# Side-chain changes in a minibinder against an actinomycete monooxygenase

The target was an actinomycete protein of the antibiotic biosynthesis monooxygenase subfamily, and the sequence used may cover just one domain. Its binding site was a mostly helical surface with adjoining loops, where nonpolar patches lay alongside several acidic side chains.

Target sequence: MAVWEIVRITVPEGEQEDFETVVRRYLPALQEEKGCLDLKLLRATDAEGALLLCVAWESKEYHTEVFTKTETFAEFAGVMAPYFVSPPEAFHAEVVINGLDSTR

Starting minibinder, 70 residues: NNNKLEVEKYPLPDGVYAVVKRRGGKRAVIVYRKEDHEIVLVMVVEKDKDGNISIERLKPSDERYKRLTQ

Modelled complex:
Amino acid sequence: MAVWEIVRITVPEGEQEDFETVVRRYLPALQEEKGCLDLKLLRATDAEGALLLCVAWESKEYHTEVFTKTETFAEFAGVMAPYFVSPPEAFHAEVVINGLDSTR
Amino acid sequence: NNNKLEVEKYPLPDGVYAVVKRRGGKRAVIVYRKEDHEIVLVMVVEKDKDGNISIERLKPSDERYKRLTQ
Repeated sequence: MAVWEIVRITVPEGEQEDFETVVRRYLPALQEEKGCLDLKLLRATDAEGALLLCVAWESKEYHTEVFTKTETFAEFAGVMAPYFVSPPEAFHAEVVINGLDSTR
Repeated sequence: NNNKLEVEKYPLPDGVYAVVKRRGGKRAVIVYRKEDHEIVLVMVVEKDKDGNISIERLKPSDERYKRLTQ
């Protein structure tokens, strides 16, 4: 069962589009990670500078024990870190209900 | 001349943190392993006058690497 990593990121005022550009640049490398199943970068529409990075992993262990030892992780984390206003908050979650599309 | 350090802990279980040094539109990033403070990578992120973002990973032989990590 896929496990979602959820990371709340706050970026400086005026740097949100730059941050999004940096994340987009690393998508091809993430697509080569077989245990990385999906990525969503959500922009908060009512909280300036706030984003949610949501990554689906084939397992928590793939994320925490395999991916974090790759060069892709180090580069991705390294390019994002300059944009953090404060330490990001992160946790893992599993889908317990997958039945409705709430974005319609 | 880089006498300001900002220590940021990335919230992953792998135990890394980043030191970010900023000057103008240039940012230098050193990623360290938390356990032993060993350098994992050094990179420079820069935005030019046209708004283009460049990312360059530095090798240990680069003088910028040496300057940033001393």

The structures were computed rather than measured, so every effect on binding should be read as a prediction. Each design made one change to the baseline, meaning the best design up to that point.

## Contacts with the target's helices and P82

The predicted outcome of L41H was no real change in binding. On the binder's fourth strand, L41 had rested against target A74 and E75. Histidine kept both contacts and also reached target E71, forming a hydrogen bond to its backbone. The added bond brought no evident benefit, and the starting design remained the baseline.

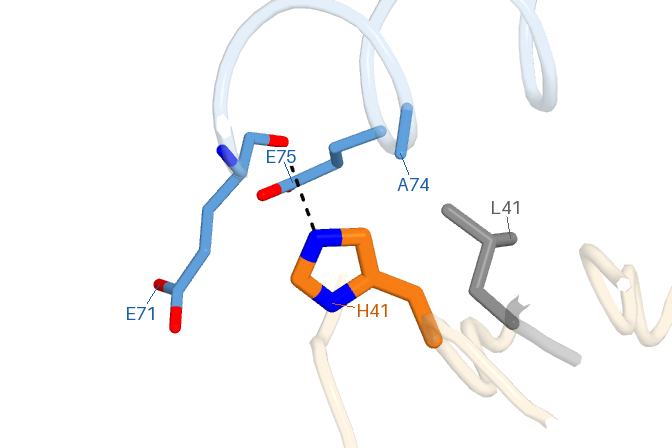
L41H beside target E71, A74 and E75, with the old side chain in gray, the new one in orange and target residues in blue. In every panel, a dashed line is a polar contact in that particular model; some don't hold up in repeat predictions, and the text doesn't count them.

I55R was a probable impairment to modeled binding and was set aside. On the fifth strand, I55 had lain against target Y26 and V79, whereas the arginine variant could not be placed reliably. A long, charged side chain presumably suited this aromatic and aliphatic patch poorly.

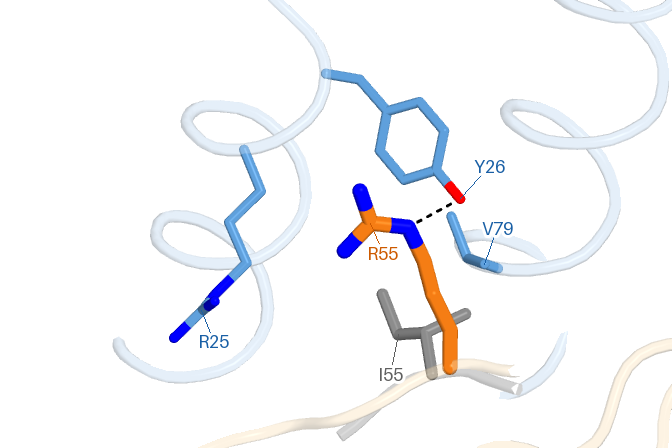
I55R with target R25, Y26 and V79.

The modeled complex suggested that P13F left binding about where the baseline had it. The first-strand proline had contacted target T64. Phenylalanine met target F73 instead, the binder shifted, and binder M43 lost its contact with target E75. The ring seemed to trade some contacts for others, and proline was retained.

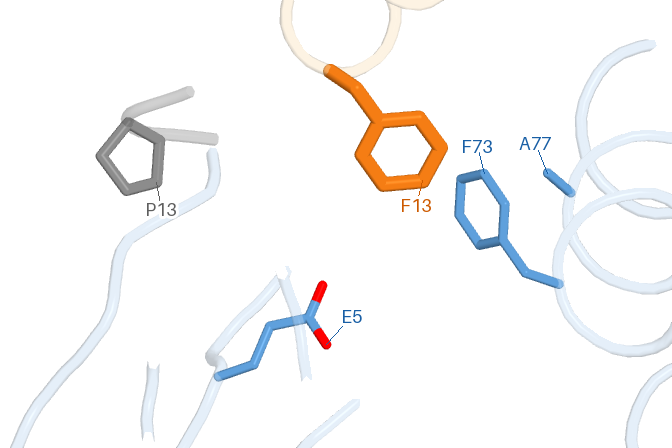
P13F with target E5, F73 and A77, the old binder superimposed on the new pose.

The V29Q variant, built from the baseline, was predicted to be the weaker binder and was dropped. On the third strand, V29 had sat against target G78 and P82. Glutamine yielded no trustworthy arrangement of the complex, but a longer polar side chain would plausibly struggle to find room or hydrogen-bond partners opposite glycine and proline.

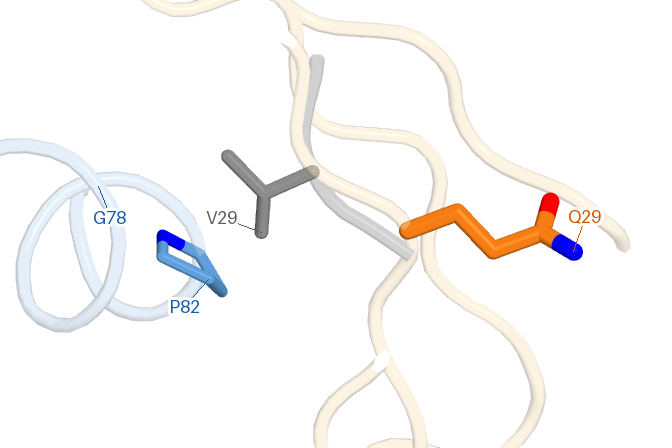
V29Q with target G78 and P82, the variant superimposed on the earlier design's pose.

V20A kept predicted binding steady. The second-strand valine had leaned on target P82, which alanine only grazed, while binder Y10 picked up a contact with that proline. Either the valine contributed little or the tyrosine compensated. The baseline stayed as it was.

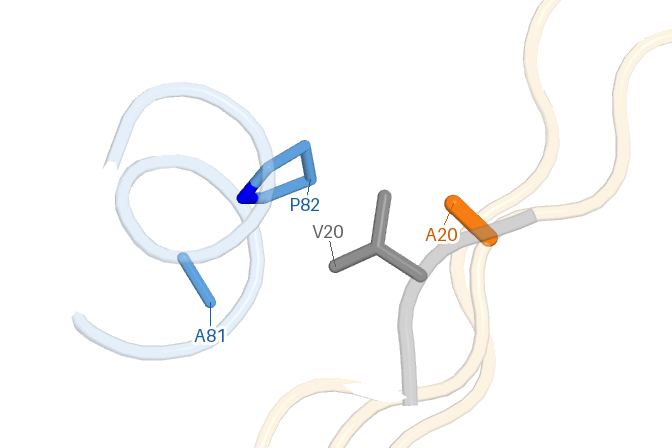
V20A with target A81 and P82.

The outcome of S54D was a predicted loss of binding, so serine stayed. This fifth-strand residue had only brushed target R25, and the aspartate variant had no dependable placement. An acid near arginine might have seemed attractive, and the contacts did not explain the loss.

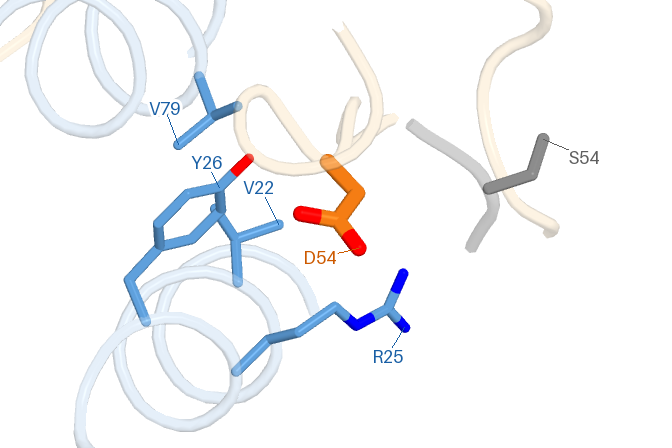
S54D with target V22, R25, Y26 and V79, the variant overlaid on the earlier design's pose.

## The fourth strand opposite target A74 and E75

L41A was a probable improvement, and a large one in the predictions, so it became the baseline. Leucine had touched target A74 and E75, while alanine touched only A74. Binder R57 gained close contact with target E75 and binder Y10 with target P82, although binder R27 lost its salt bridge to target E15. Since the bulky histidine had made no difference here, a reasonable inference was that removing bulk let the strand settle better against the helix.

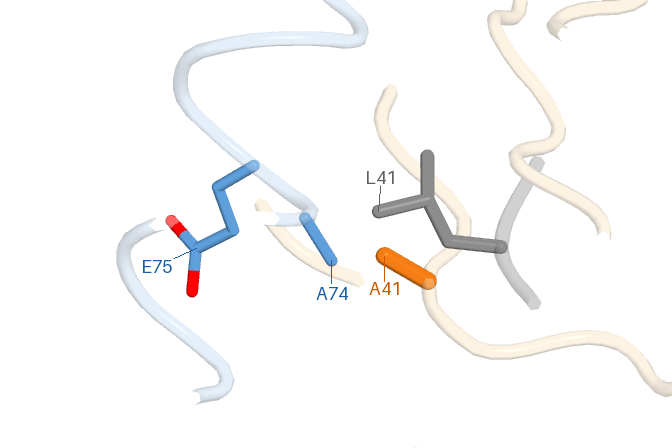
L41A with target A74 and E75.

Modeling suggested that A41E loosened binding relative to the new baseline. Glutamate still touched target A74, but it brought a negative charge close to target E75. Elsewhere, binder Y10 moved from target A81 and P82 to F84 and S86, and binder L12 lost target A77. Charge repulsion and restored bulk could both have contributed, and alanine was kept.

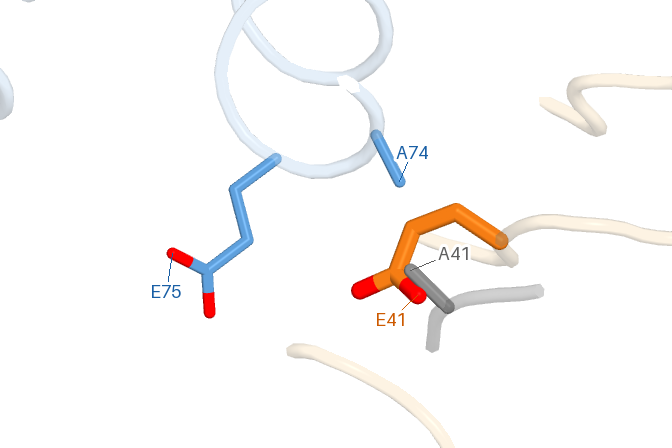
A41E with target A74 and E75.

## The first strand and its adjoining loop

Built from the baseline, the L12I variant was predicted to be neither stronger nor weaker. Leucine had contacted target A77, A81 and F84, and isoleucine held on to the alanines alone. A nonpolar side chain of the same size apparently sufficed, but the change was not carried forward.

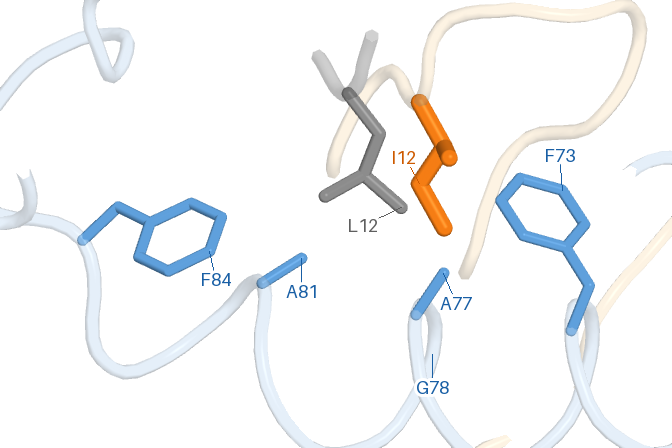
L12I with target F73, A77, G78, A81 and F84.

In the loop, D14E held computed binding level. Aspartate had lain against target T68 and F73, near the like charge of target E5. Glutamate was no longer close to that charge but also gave up F73, so the two effects may have canceled. Aspartate remained.

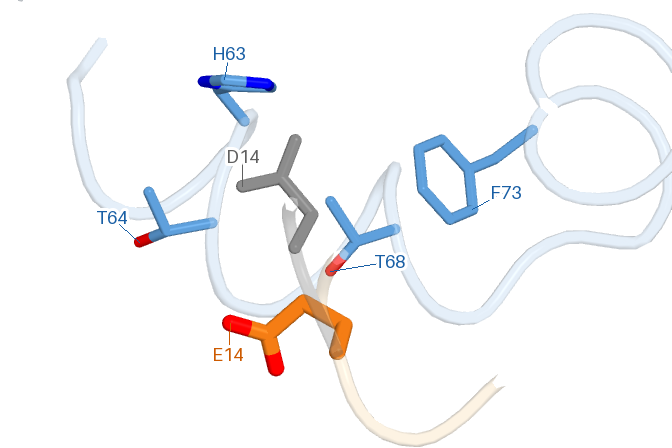
D14E with target H63, T64, T68 and F73.

## The fifth strand

The predicted outcome of I53Q was a large loss of binding, and it was discarded. Isoleucine had nestled against target D18 and T21, with a backbone hydrogen bond to target R25. Glutamine lost all of these and hydrogen-bonded to target Y83 instead, while the contacts of the binder's first strand also rearranged. The branched nonpolar side chain probably helped hold the fifth strand in position, a job the new polar bond did not appear to replace.

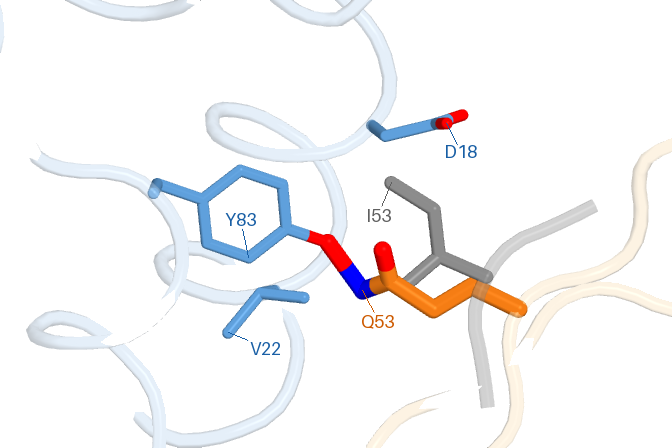
I53Q with target D18, V22 and Y83, the old binder overlaid on the new pose.

R57H was a probable impairment, computed to be severe. Arginine had formed salt bridges with target E71 and E75 and lain against both, whereas histidine merely touched E75. Being shorter and mostly uncharged at neutral pH, histidine was likely a poor partner for this acidic pair. The baseline kept its arginine.

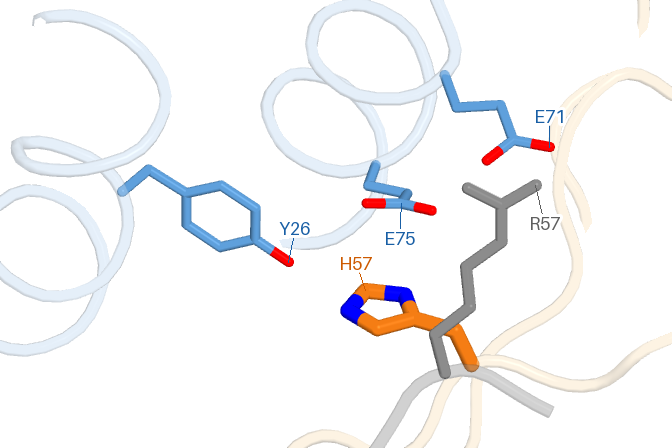
R57H with target Y26, E71 and E75.

## The third and fourth strands along target A74 to P82

The modeled complex suggested that V40L tightened binding, and the change joined L41A in the baseline. The fourth-strand valine had rested on target A74, while leucine only skimmed target E71 and A74. Binder R22 gained a hydrogen bond to the backbone of target P82. The local contacts did not account for the gain, which may have come from a small adjustment across the interface.

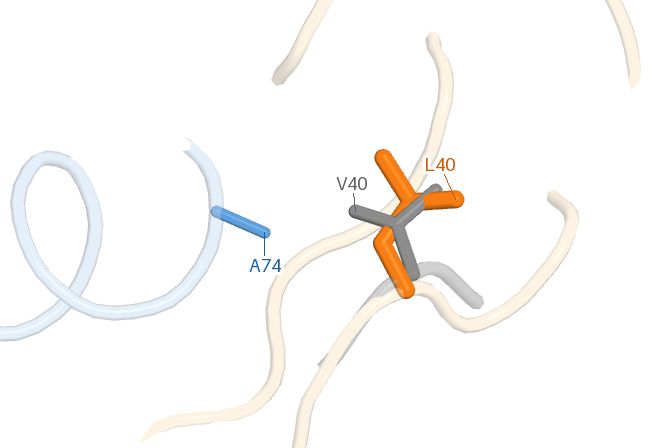
V40L with target A74.

The M43W variant, made from that baseline, was predicted to be much the weaker binder and was not kept. On the fourth strand, methionine had covered target E75, G78 and V79. Tryptophan preserved these contacts and added a hydrogen bond to the backbone of target A74. However, binder A41 lost target A74, binder L12 lost target A81 and binder D14 lost target F73, while the first strand gained contacts with target S86 to P88. The rigid ring probably displaced its neighbors where flexible methionine had fitted.

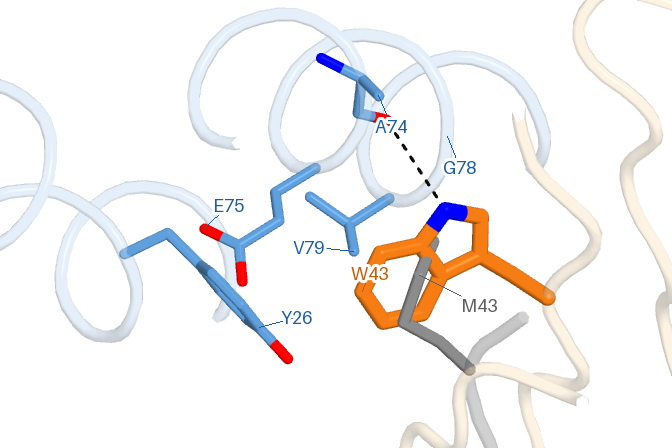
M43W with target Y26, A74, E75, G78 and V79.

V29G raised predicted binding greatly and was carried into the baseline. Valine had been pressed against target G78, whereas glycine made only glancing contact with G78 and P82. Binder Y10 gained target V85, S86 and P87, although binder L12 lost target A81 and binder I53 lost target V22. Together with the earlier setback for glutamine, this suggested that space was tight at position 29 and that removing the side chain allowed a better overall fit.

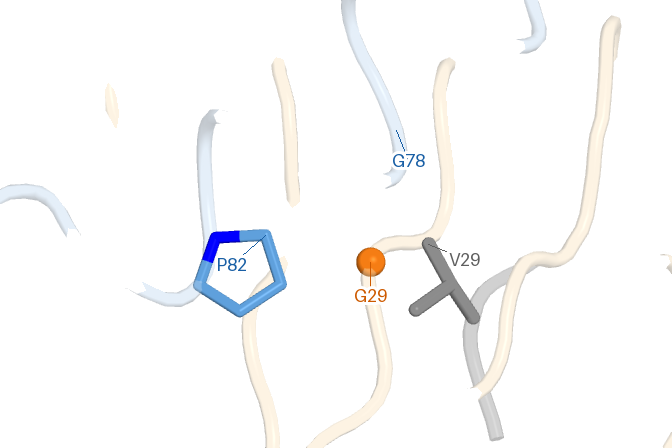
V29G with target G78 and P82.

## The loop beside target H63 and T68

The computed outcome of D14P was essentially unchanged binding, and it was not adopted. In this baseline, aspartate hydrogen-bonded to target H63 and touched T68 and F73, still near the negative charge of target E5. Proline contacted target T64 and T68, while binder Y10 lost target V85 and binder P13 lost target A90. As with glutamate, relief from repulsion may have offset the lost contacts.

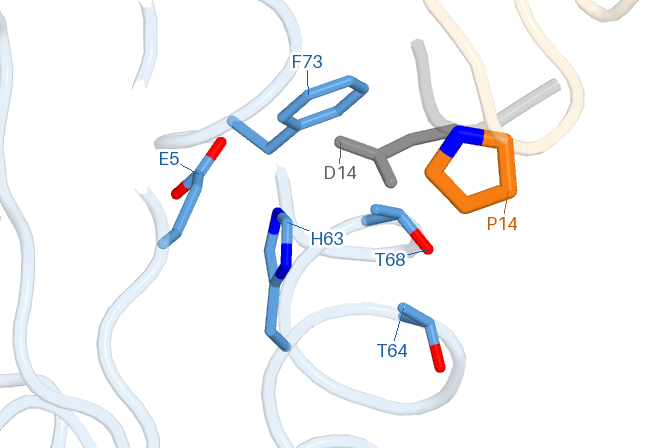
D14P with target E5, H63, T64, T68 and F73.

## The whole interface

The best design combined V29G, V40L and L41A. It was predicted to bind far better than the start, and its interface was modeled with confidence.

Final sequence: NNNKLEVEKYPLPDGVYAVVKRRGGKRAGIVYRKEDHEILAVMVVEKDKDGNISIERLKPSDERYKRLTQ

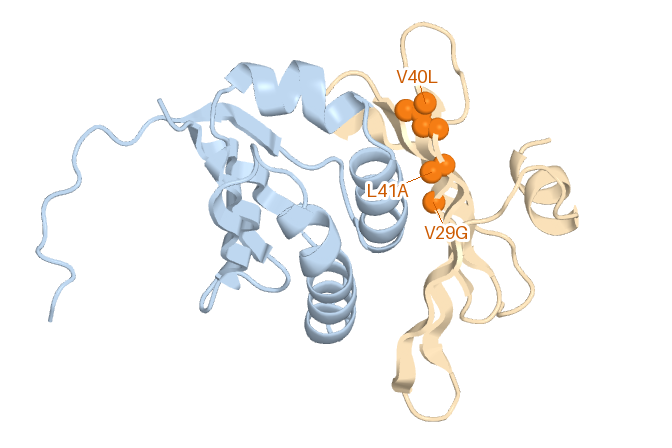
The final complex, with the target in pale blue, the binder in pale orange and the side chains that differ from the start as orange spheres.

The predictions favored small binder residues opposite target A74 and G78: alanine at 41 and glycine at 29. Nearby, they preferred leucine to valine at 40 and flexible methionine to tryptophan at 43. On the fifth strand, they favored nonpolar I53 against target D18 and T21, nonpolar I55 against target V22, R25 and V79, and the long, positive R57 bridging target E71 and E75.

Binder Y10, R22 and R27 engaged the target's P82 to P87 stretch in the final model, and binder K47 paired with target D18, but none of these was varied. Binder positions 12, 13, 14 and 20 tolerated the changes tried without benefiting. The predictions disfavored acids at 41 and 54, glutamine at 29 and 53, arginine at 55, a bulky ring at 43 and loss of the salt bridges at 57. Overall, they appeared to reward a close fit against the helices more than a new hydrogen bond from the changed residue.